# Fitting a nanobody to human cytosolic 5'(3')-deoxyribonucleotidase

The surface of interest on human cytosolic 5'(3')-deoxyribonucleotidase combines helices, a short strand and the loops around them, with nonpolar and charged side chains side by side. The binder is a 119-residue nanobody, whose three variable loops, CDR1 to CDR3, sit on a conserved framework.

Target sequence: MARSVRVLVDMDGVLADFEAGLLRGFRRRFPEEPHVPLEQRRGFLAREQYRALRPDLADKVASVYEAPGFFLDLEPIPGALDAVREMNDLPDTQVFICTSPLLKYHHCVGEKYRWVEQHLGPQFVERIILTRDKTVVLGDLLIDDKDTVRGQEETPSWEHILFTCCHNRHLVLPPTRRRLLSWSDNWREILDSKRGAAQRE

Starting nanobody: EVQLVESGGGLVQAGGSLRLFCAASGFTSDTLLMAWLRQAPGKRREWVALILDDGSASYAKSVKDRFTISRDNAKNTVSLQMNSLKPEDTAIYFCAKLPLDGLIWRLSWGQGTQVTVSS

Here is the predicted structure of the unmutated complex.
């Protein structure tokens, strides 16, 4: 009998479309300022790419995602809600939403809880794990759009699966790393690689 | 360490009212989210109401306009006023709070208080 597979799923950029929401919010609030189109986004931190374009843009970008309502109003990533529901309904599978709060967390934490409740329902609210260090969370897989996930634990229990988004699509991964191109990609195959008779004690 | 203690449950006739209370110890003063959930016999746990640190609240459709969640930050408490109670409100009611200490922030739950609504 295979052990239950624990899947940690990031929220921003994986379930909720942070990049599209940020660009839309930035253009609405600062319509006369230069912006970075999604296809030109590079690197996980949009704030730093905007800083490199012009230093004063960093705080303007931050003001958009730090504003009340920003996280609550994000649209789901295509296919994400259906994929998470299907994944959690699989036998011997547990899905958790593993997400990081902003340093200025007074709006984002509540909004992330409400977003999950509204889009996925109360059963997934119980599955939220908030942390600034994902390496200390136990799991078999971490699906996350950040190119590297570091923290206090040098050998985390999970395998990091890179979720493809605008800022990381150009990265060429070494042969030892895997990625998902979208929620239409082969996520069932990835989960199956963690199951069954292939597991060792 | 966070400890949550619910109180105020009991037996009440349909149409009546109850007020639940939840006290906490061992958490930081900065509690961003407090909630009430319930579990009826033979059913899965469901959320009832949620309140954020700015006082904004949301409710399950089945209890909206009948239940009111409130919080008292000075006393570190959350309460649930339940009016116009129906037999289908019969459940164990659990308080939940989000402690903001340590590396991992997850909802902490109490042991629950029984609410029984007789017809």
């Amino acid at each position: 009998m295979a052990r239950s597979v624990r899947v940690l799923v990031d929220m921003d950029g994986v379930l909720a479309d942070f990049e599209a929401g940020l660009l839309r919010g930035f253009r609405r609030r600062f319509p006369e300022e230069p912006h970075v189109p999604l296809e030109q986004r590079r690197g996980f931190l949009a704030r730093e790419q905007y800083r490199a374009l012009r230093p004063d843009l960093a705080d303007k970008v931050a003001s958009v995602y730090e504003a009340p309502g920003f996280f609550l109003d994000l649209e789901p990533i295509p296919g994400a809600l259906d994929a998470v529901r299907e994944m959690n309904d699989l036998p011997d599978t547990q899905v958790f939403i593993c997400t990081s709060p902003l340093l200025k967390y007074h709006h984002c934490v509540g909004e992330k809880y409400r977003w999950v409740e509204q889009h996925l329902g109360p059963q997934f609210v119980e599955r939220i794990i908030l942390t600034r260090d994902k390496t200390v969370v136990l799991g078999d897989l971490l699906i996350d759009d950040k190119d590297t996930v570091r923290g206090q634990e040098e050998t985390p229990s999970w395998e990091h699966i890179l979720f493809t988004c605008c800022h990381n699509r150009h990265l060429v991964l070494p042969p030892t790393r895997r990625r998902l191109l979208s929620w239409s990609d082969n996520w069932r195959e990835i989960l199956d690689s963690k199951r069954g008779a292939a597991q060792r004690e | 360490e966070v400890q949550l203690v619910e109180s105020g449950g009991g037996l009440v006739q349909a149409g009546g009212s109850l007020r639940l209370f939840c006290a906490a110890s061992g958490f930081t003063s900065d509690t961003l989210l407090m909630a009430w959930l319930r579990q009826a016999p033979g059913k899965r746990r469901e959320w009832v109401a949620l309140i954020l640190d700015d006082g904004s609240a949301s409710y399950a459709k089945s209890v909206k306009d009948r239940f009111t969640i409130s919080r008292d930050n000075a006393k570190n408490t959350v309460s649930l006023q339940m009016n116009s109670l129906k037999p289908e409100d019969t459940a164990i009611y659990f308080c939940a709070k989000l402690p903001l200490d340590g590396l991992i922030w997850r909802l902490s739950w109490g042991q629950g208080t029984q609410v029984t609504v007789s017809s």

Residues are numbered sequentially along each chain, not by an antibody scheme. All structures and effects come from comparing computed models of the complex, and none is measured. Each mutant is built from, and compared with, the running best. At first this is the starting nanobody, which has no reliable placement on the target.

## L103->I

The CDR3 mutation L103->I is predicted to leave binding as poor as before. Moving the side chain's branch point gives no dependable pose, so there are no contacts to interpret, and the mutation is dropped.

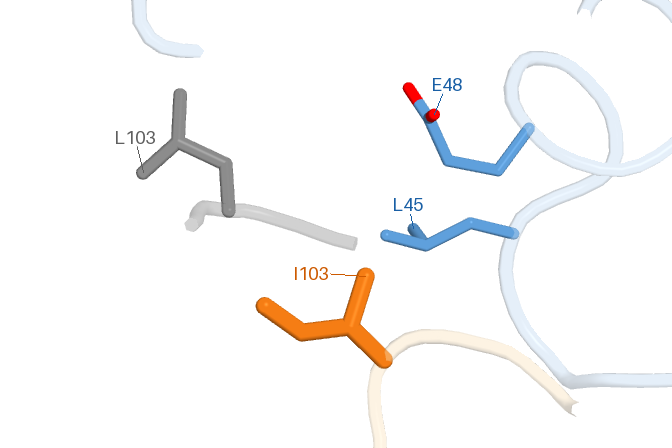
L103->I near target L45 and E48, with the old binder laid onto the new pose, the old side chain gray, the new one orange and target residues blue. Here and below, any dashes link polar atoms that lie close in one sampled model; the description keeps to bonds found in a majority of the models.

## L33->F

With L33->F in CDR1, predicted binding stays equally poor. An aromatic ring here does not by itself settle the nanobody on the target, and the starting design remains the running best.

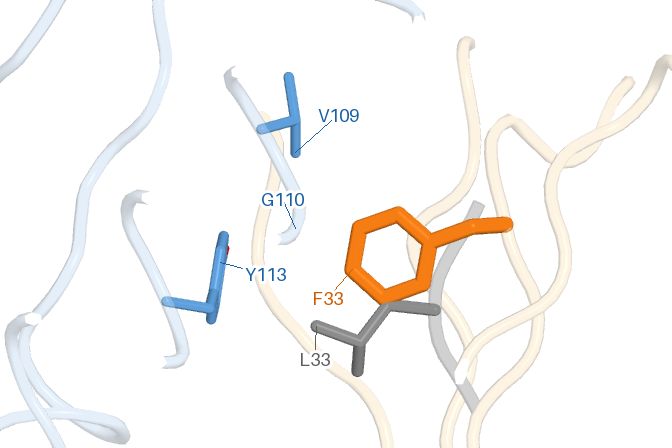
L33->F with target V109, G110 and Y113.

## L52->N

L52->N in CDR2 makes no difference to predicted binding. The placement is uncertain with either leucine or a polar amide, and the mutation is set aside.

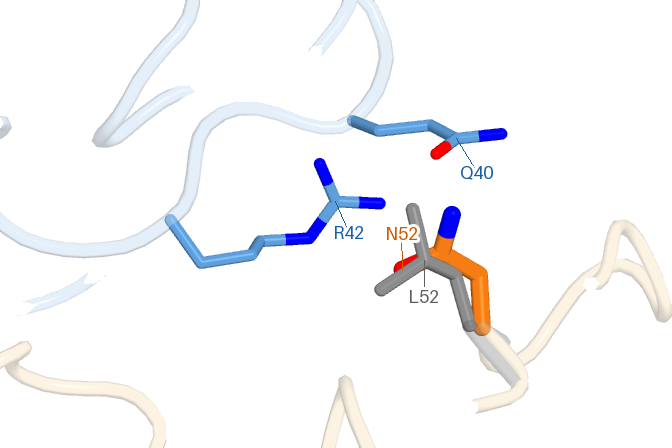
L52->N near target Q40 and R42, with the old binder laid onto the new pose.

## L32->G/L33->F/P99->S

Combining L32->G/L33->F in CDR1 with P99->S in CDR3 is predicted to strengthen binding. The nanobody now takes a defined pose, with its F33 against target V109, G110 and Y113. Because glycine has no side chain, it can leave room on a helix for a flat ring. Binder G32 only grazes target Y105, and binder S99 makes no consistent contact.

L33->F was insufficient alone, so one or both of its companions seem to matter, perhaps by removing bulk or freeing the backbone. Their shares cannot be separated. The triple mutant becomes the running best.

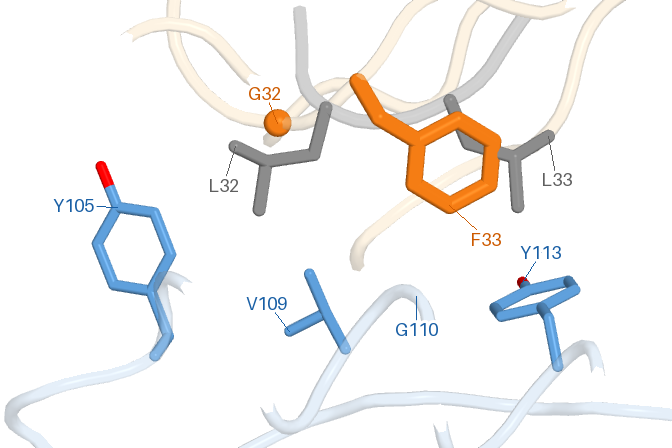
L33->F and L32->G with target Y105, V109, G110 and Y113.

## D53->P/L103->R/W105->Y

Predicted binding is about unchanged by D53->P/L103->R/W105->Y. In CDR2, proline replaces a hydrogen bond to target H106 with packing. In CDR3, R103 keeps leucine's contacts with target T131 and V136, adding a salt bridge to D133 and a hydrogen bond to Q152. Binder Y105 retains the backbone hydrogen bond to target L130 but loses tryptophan's packing against target Y105.

Elsewhere, binder T31, R45 and L50 gain contacts, while binder L98 leaves target V109. Gains and losses may cancel, and none of these mutations is kept.

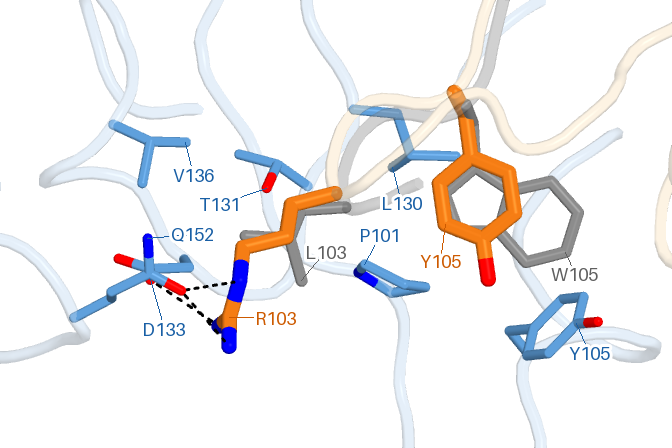
L103->R and W105->Y with target Y105, L130, T131, D133, V136 and Q152.

## L107->M

L107->M in CDR3 is predicted to weaken binding. Leucine rests against target Y113, whereas the methionine mutant has no trustworthy pose. A compact, branched side chain may fit that ring better than a flexible one, so L107 stays.

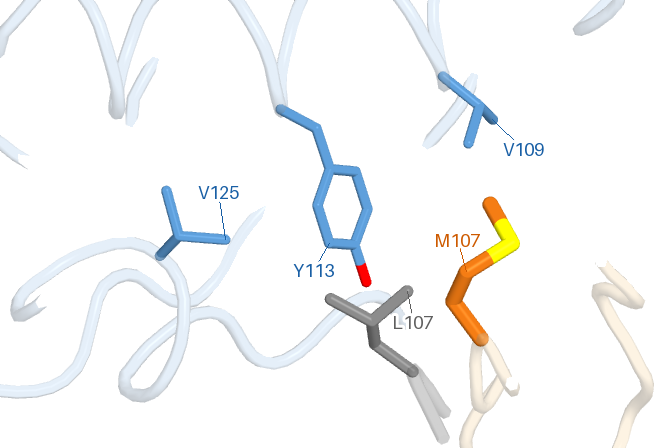
L107->M with target V109, Y113 and V125.

## S99->G/L103->R/W105->Y

Weaker binding is predicted for the CDR3 mutant S99->G/L103->R/W105->Y. Binder R103 again reaches target D133 and Q152. The new tyrosine keeps its hold on target L130 and exchanges target Y105 for packing on P101 and a hydrogen bond to R132. Binder E46, D53 and D54 also gain contacts, while position 99 has no stable contact before or after.

These contacts do not explain the decline. Glycine may make the loop too mobile, but no mutant isolates it. The running best stands.

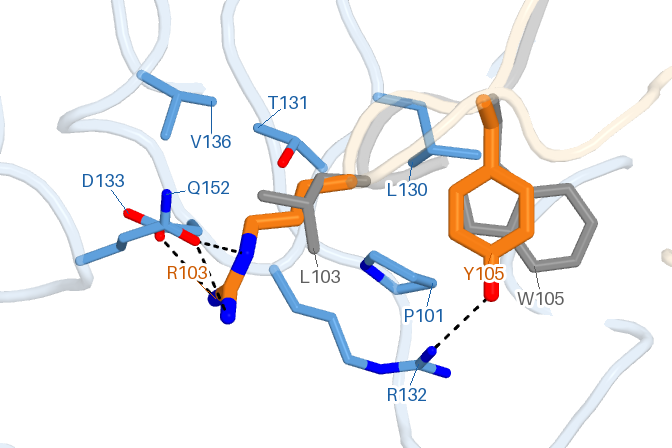
L103->R and W105->Y with target P101, L130, R132, D133 and Q152.

## L98->M

The CDR3 mutation L98->M is expected to weaken binding. Leucine lies against target V109 and Y113, the patch that binder F33 also covers, and with methionine the pose becomes uncertain. Both side chains are nonpolar, which suggests that shape matters here. L98 is retained.

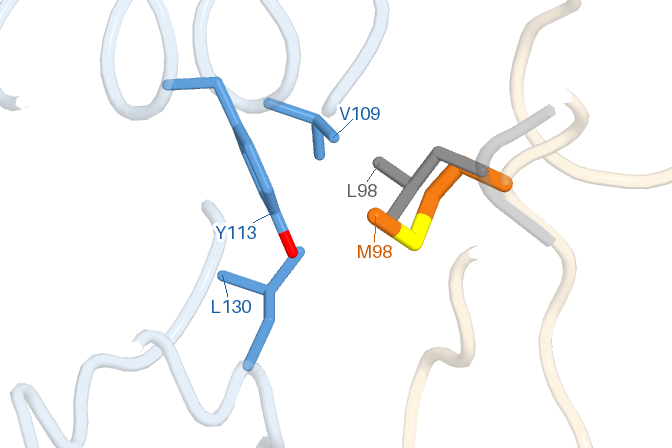
L98->M with target V109, Y113 and L130.

## F33->N/D54->Y/L103->H

F33->N/D54->Y/L103->H, one mutation in each CDR, is predicted to weaken binding greatly. Beforehand, binder F33 covers the target helix, D54 skims target H106, and L103 meets target T131 and V136. Afterward, no reliable pose remains. Putting a small amide in place of the ring is a plausible cause, although either other mutation could contribute. All three are discarded.

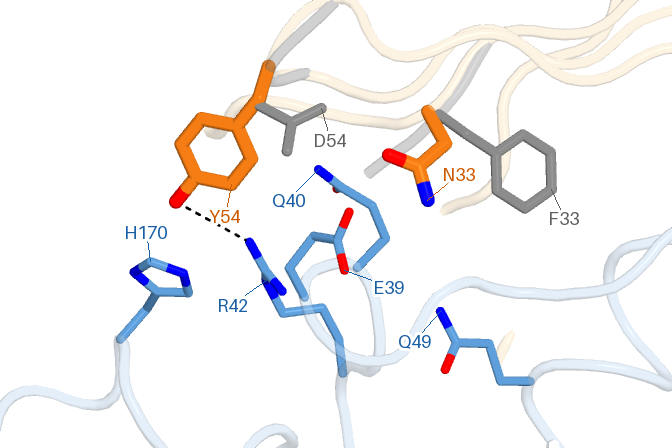
D54->Y and F33->N with target E39, Q40, R42, Q49 and H170, the old binder laid onto the new pose.

## I104->N

Predicted binding falls sharply with I104->N in CDR3. Isoleucine only brushes target I129, L130 and T131, yet the asparagine mutant cannot be placed with confidence. Such light contacts do not account for so large an effect. I104 may support the loop's own shape, and it stays.

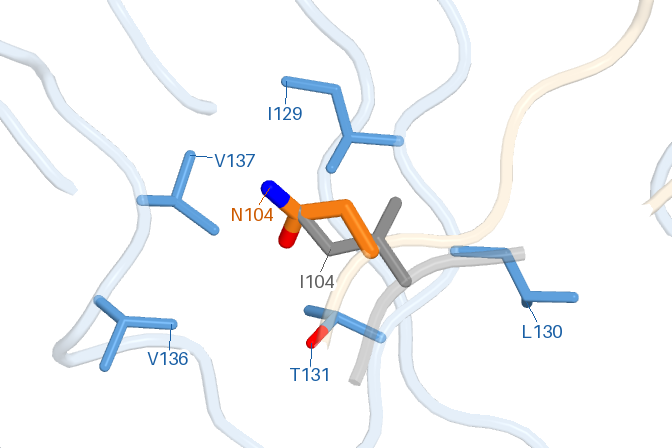
I104->N with target I129, L130, T131, V136 and V137.

## W105->Y

On its own, W105->Y leaves predicted binding about the same. Tyrosine preserves the packing and backbone hydrogen bond with target L130. It gives up target Y105, but meets P101 and hydrogen-bonds to R132, while binder L50, L52 and L98 gain packing. The exchange appears even in this setting, and the running best keeps tryptophan.

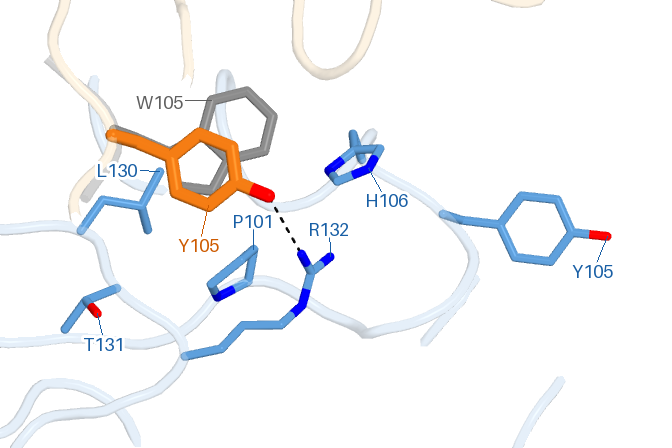
Binder W105->Y with target P101, Y105, L130 and R132.

## L103->I

In the present running best, L103->I is predicted to strengthen binding. Isoleucine keeps the backbone hydrogen bond to target T131 and the packing on V136, and also fits against D133. Elsewhere, framework R45 gains a salt bridge to target E117, and binder D53 packs against target Y105.

The same mutation did nothing for the starting design. A subtle change of shape probably helps only once the loop is seated. I103 is carried forward.

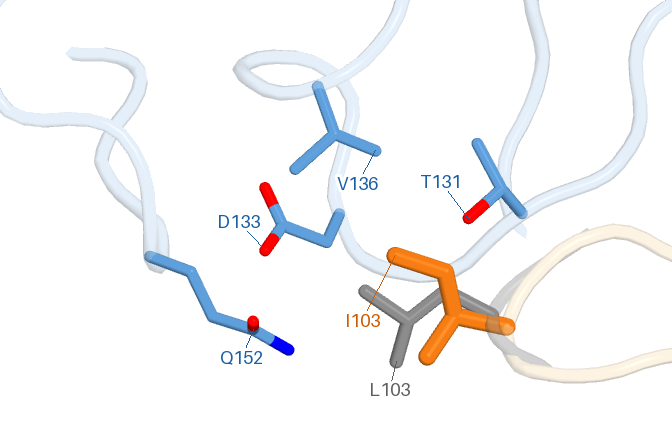
L103->I with target T131, D133, V136 and Q152.

## S56->E

Stronger binding is predicted for S56->E in CDR2. Serine and glutamate both make only glancing contact with target H107, so the local contacts offer little explanation. Framework W47 gains packing on target E117, while binder R44 loses a hydrogen bond to that residue's backbone and binder D53 loses its packing on target Y105. The added charge or a small shift in pose may be responsible. E56 joins the running best.

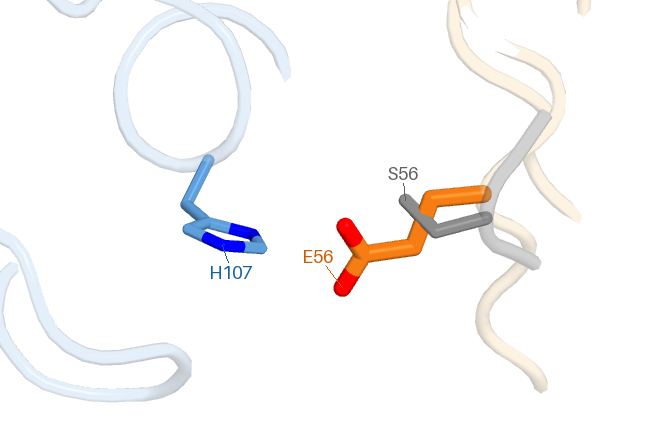
S56->E with target H107.

## L52->N

L52->N is now predicted to strengthen binding. Asparagine packs against target H106 as leucine did, and nearby binder E56 comes to rest on target H107. A more polar side chain may suit this histidine-bearing loop, a benefit that would not show in the unseated starting design. The mutation is kept.

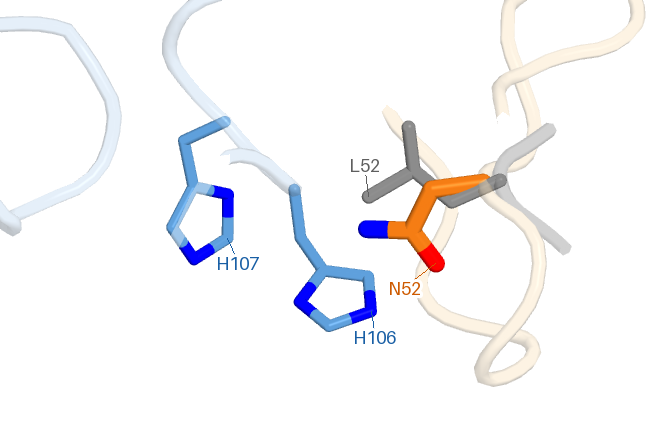
L52->N with target H106 and H107.

## W105->Y

With I103, E56 and N52 in place, W105->Y is predicted to weaken binding severely. Tyrosine again holds target L130, bonds to R132 and loses target Y105. This time, however, binder F33 loses its packing on target Y113, and binder W47 and D53 lose hydrogen bonds to target E117 and H106, respectively. New contacts from binder G32, R44 and W47 apparently fail to compensate.

Since this mutation was neutral earlier, its cost probably depends on how the rest of the interface is arranged. W105 is retained.

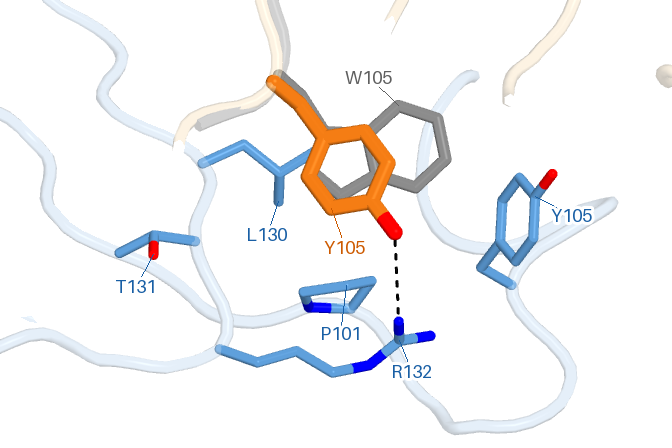
Binder W105->Y with target P101, Y105, L130, T131 and R132.

## L32->G/L33->F/L52->N/S56->E/P99->S/L103->I

The best design overall carries these six mutations. Its modelled interface is confident, and it is predicted to bind far more strongly than the starting nanobody.

Final sequence: EVQLVESGGGLVQAGGSLRLFCAASGFTSDTGFMAWLRQAPGKRREWVALINDDGEASYAKSVKDRFTISRDNAKNTVSLQMNSLKPEDTAIYFCAKLSLDGIIWRLSWGQGTQVTVSS

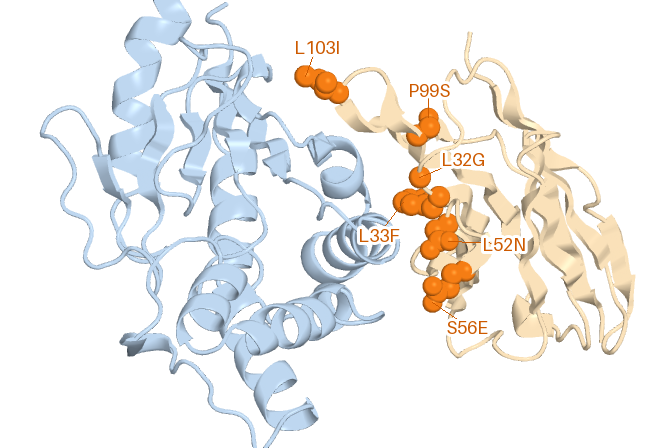
The whole final complex, with the target pale blue, the binder pale orange and side chains that differ from the start as orange spheres.

## What this target wants from a binder

On the target helix around V109, G110 and Y113, the predictions favor a nonpolar cluster: an aromatic ring at binder position 33, introduced together with G32 and S99, and leucines at 98 and 107. Along the target strand, they favor hydrophobic I103, I104 and W105 in CDR3, with backbone hydrogen bonds to target L130 and T131.

The favored surroundings are more polar. Binder N52, D53, D54 and E56 face the target loop from Y105 to H107. Framework R44, R45 and W47 gather around target E117, and framework W109 bonds to target E126, although no mutant tests these framework positions.

The predictions disfavor methionine at binder position 98 or 107, asparagine at 104, and tyrosine at 105 in the final design. They also disfavor the combinations containing G99 or N33, and neither mutant with R103 improves predicted binding despite its added salt bridge.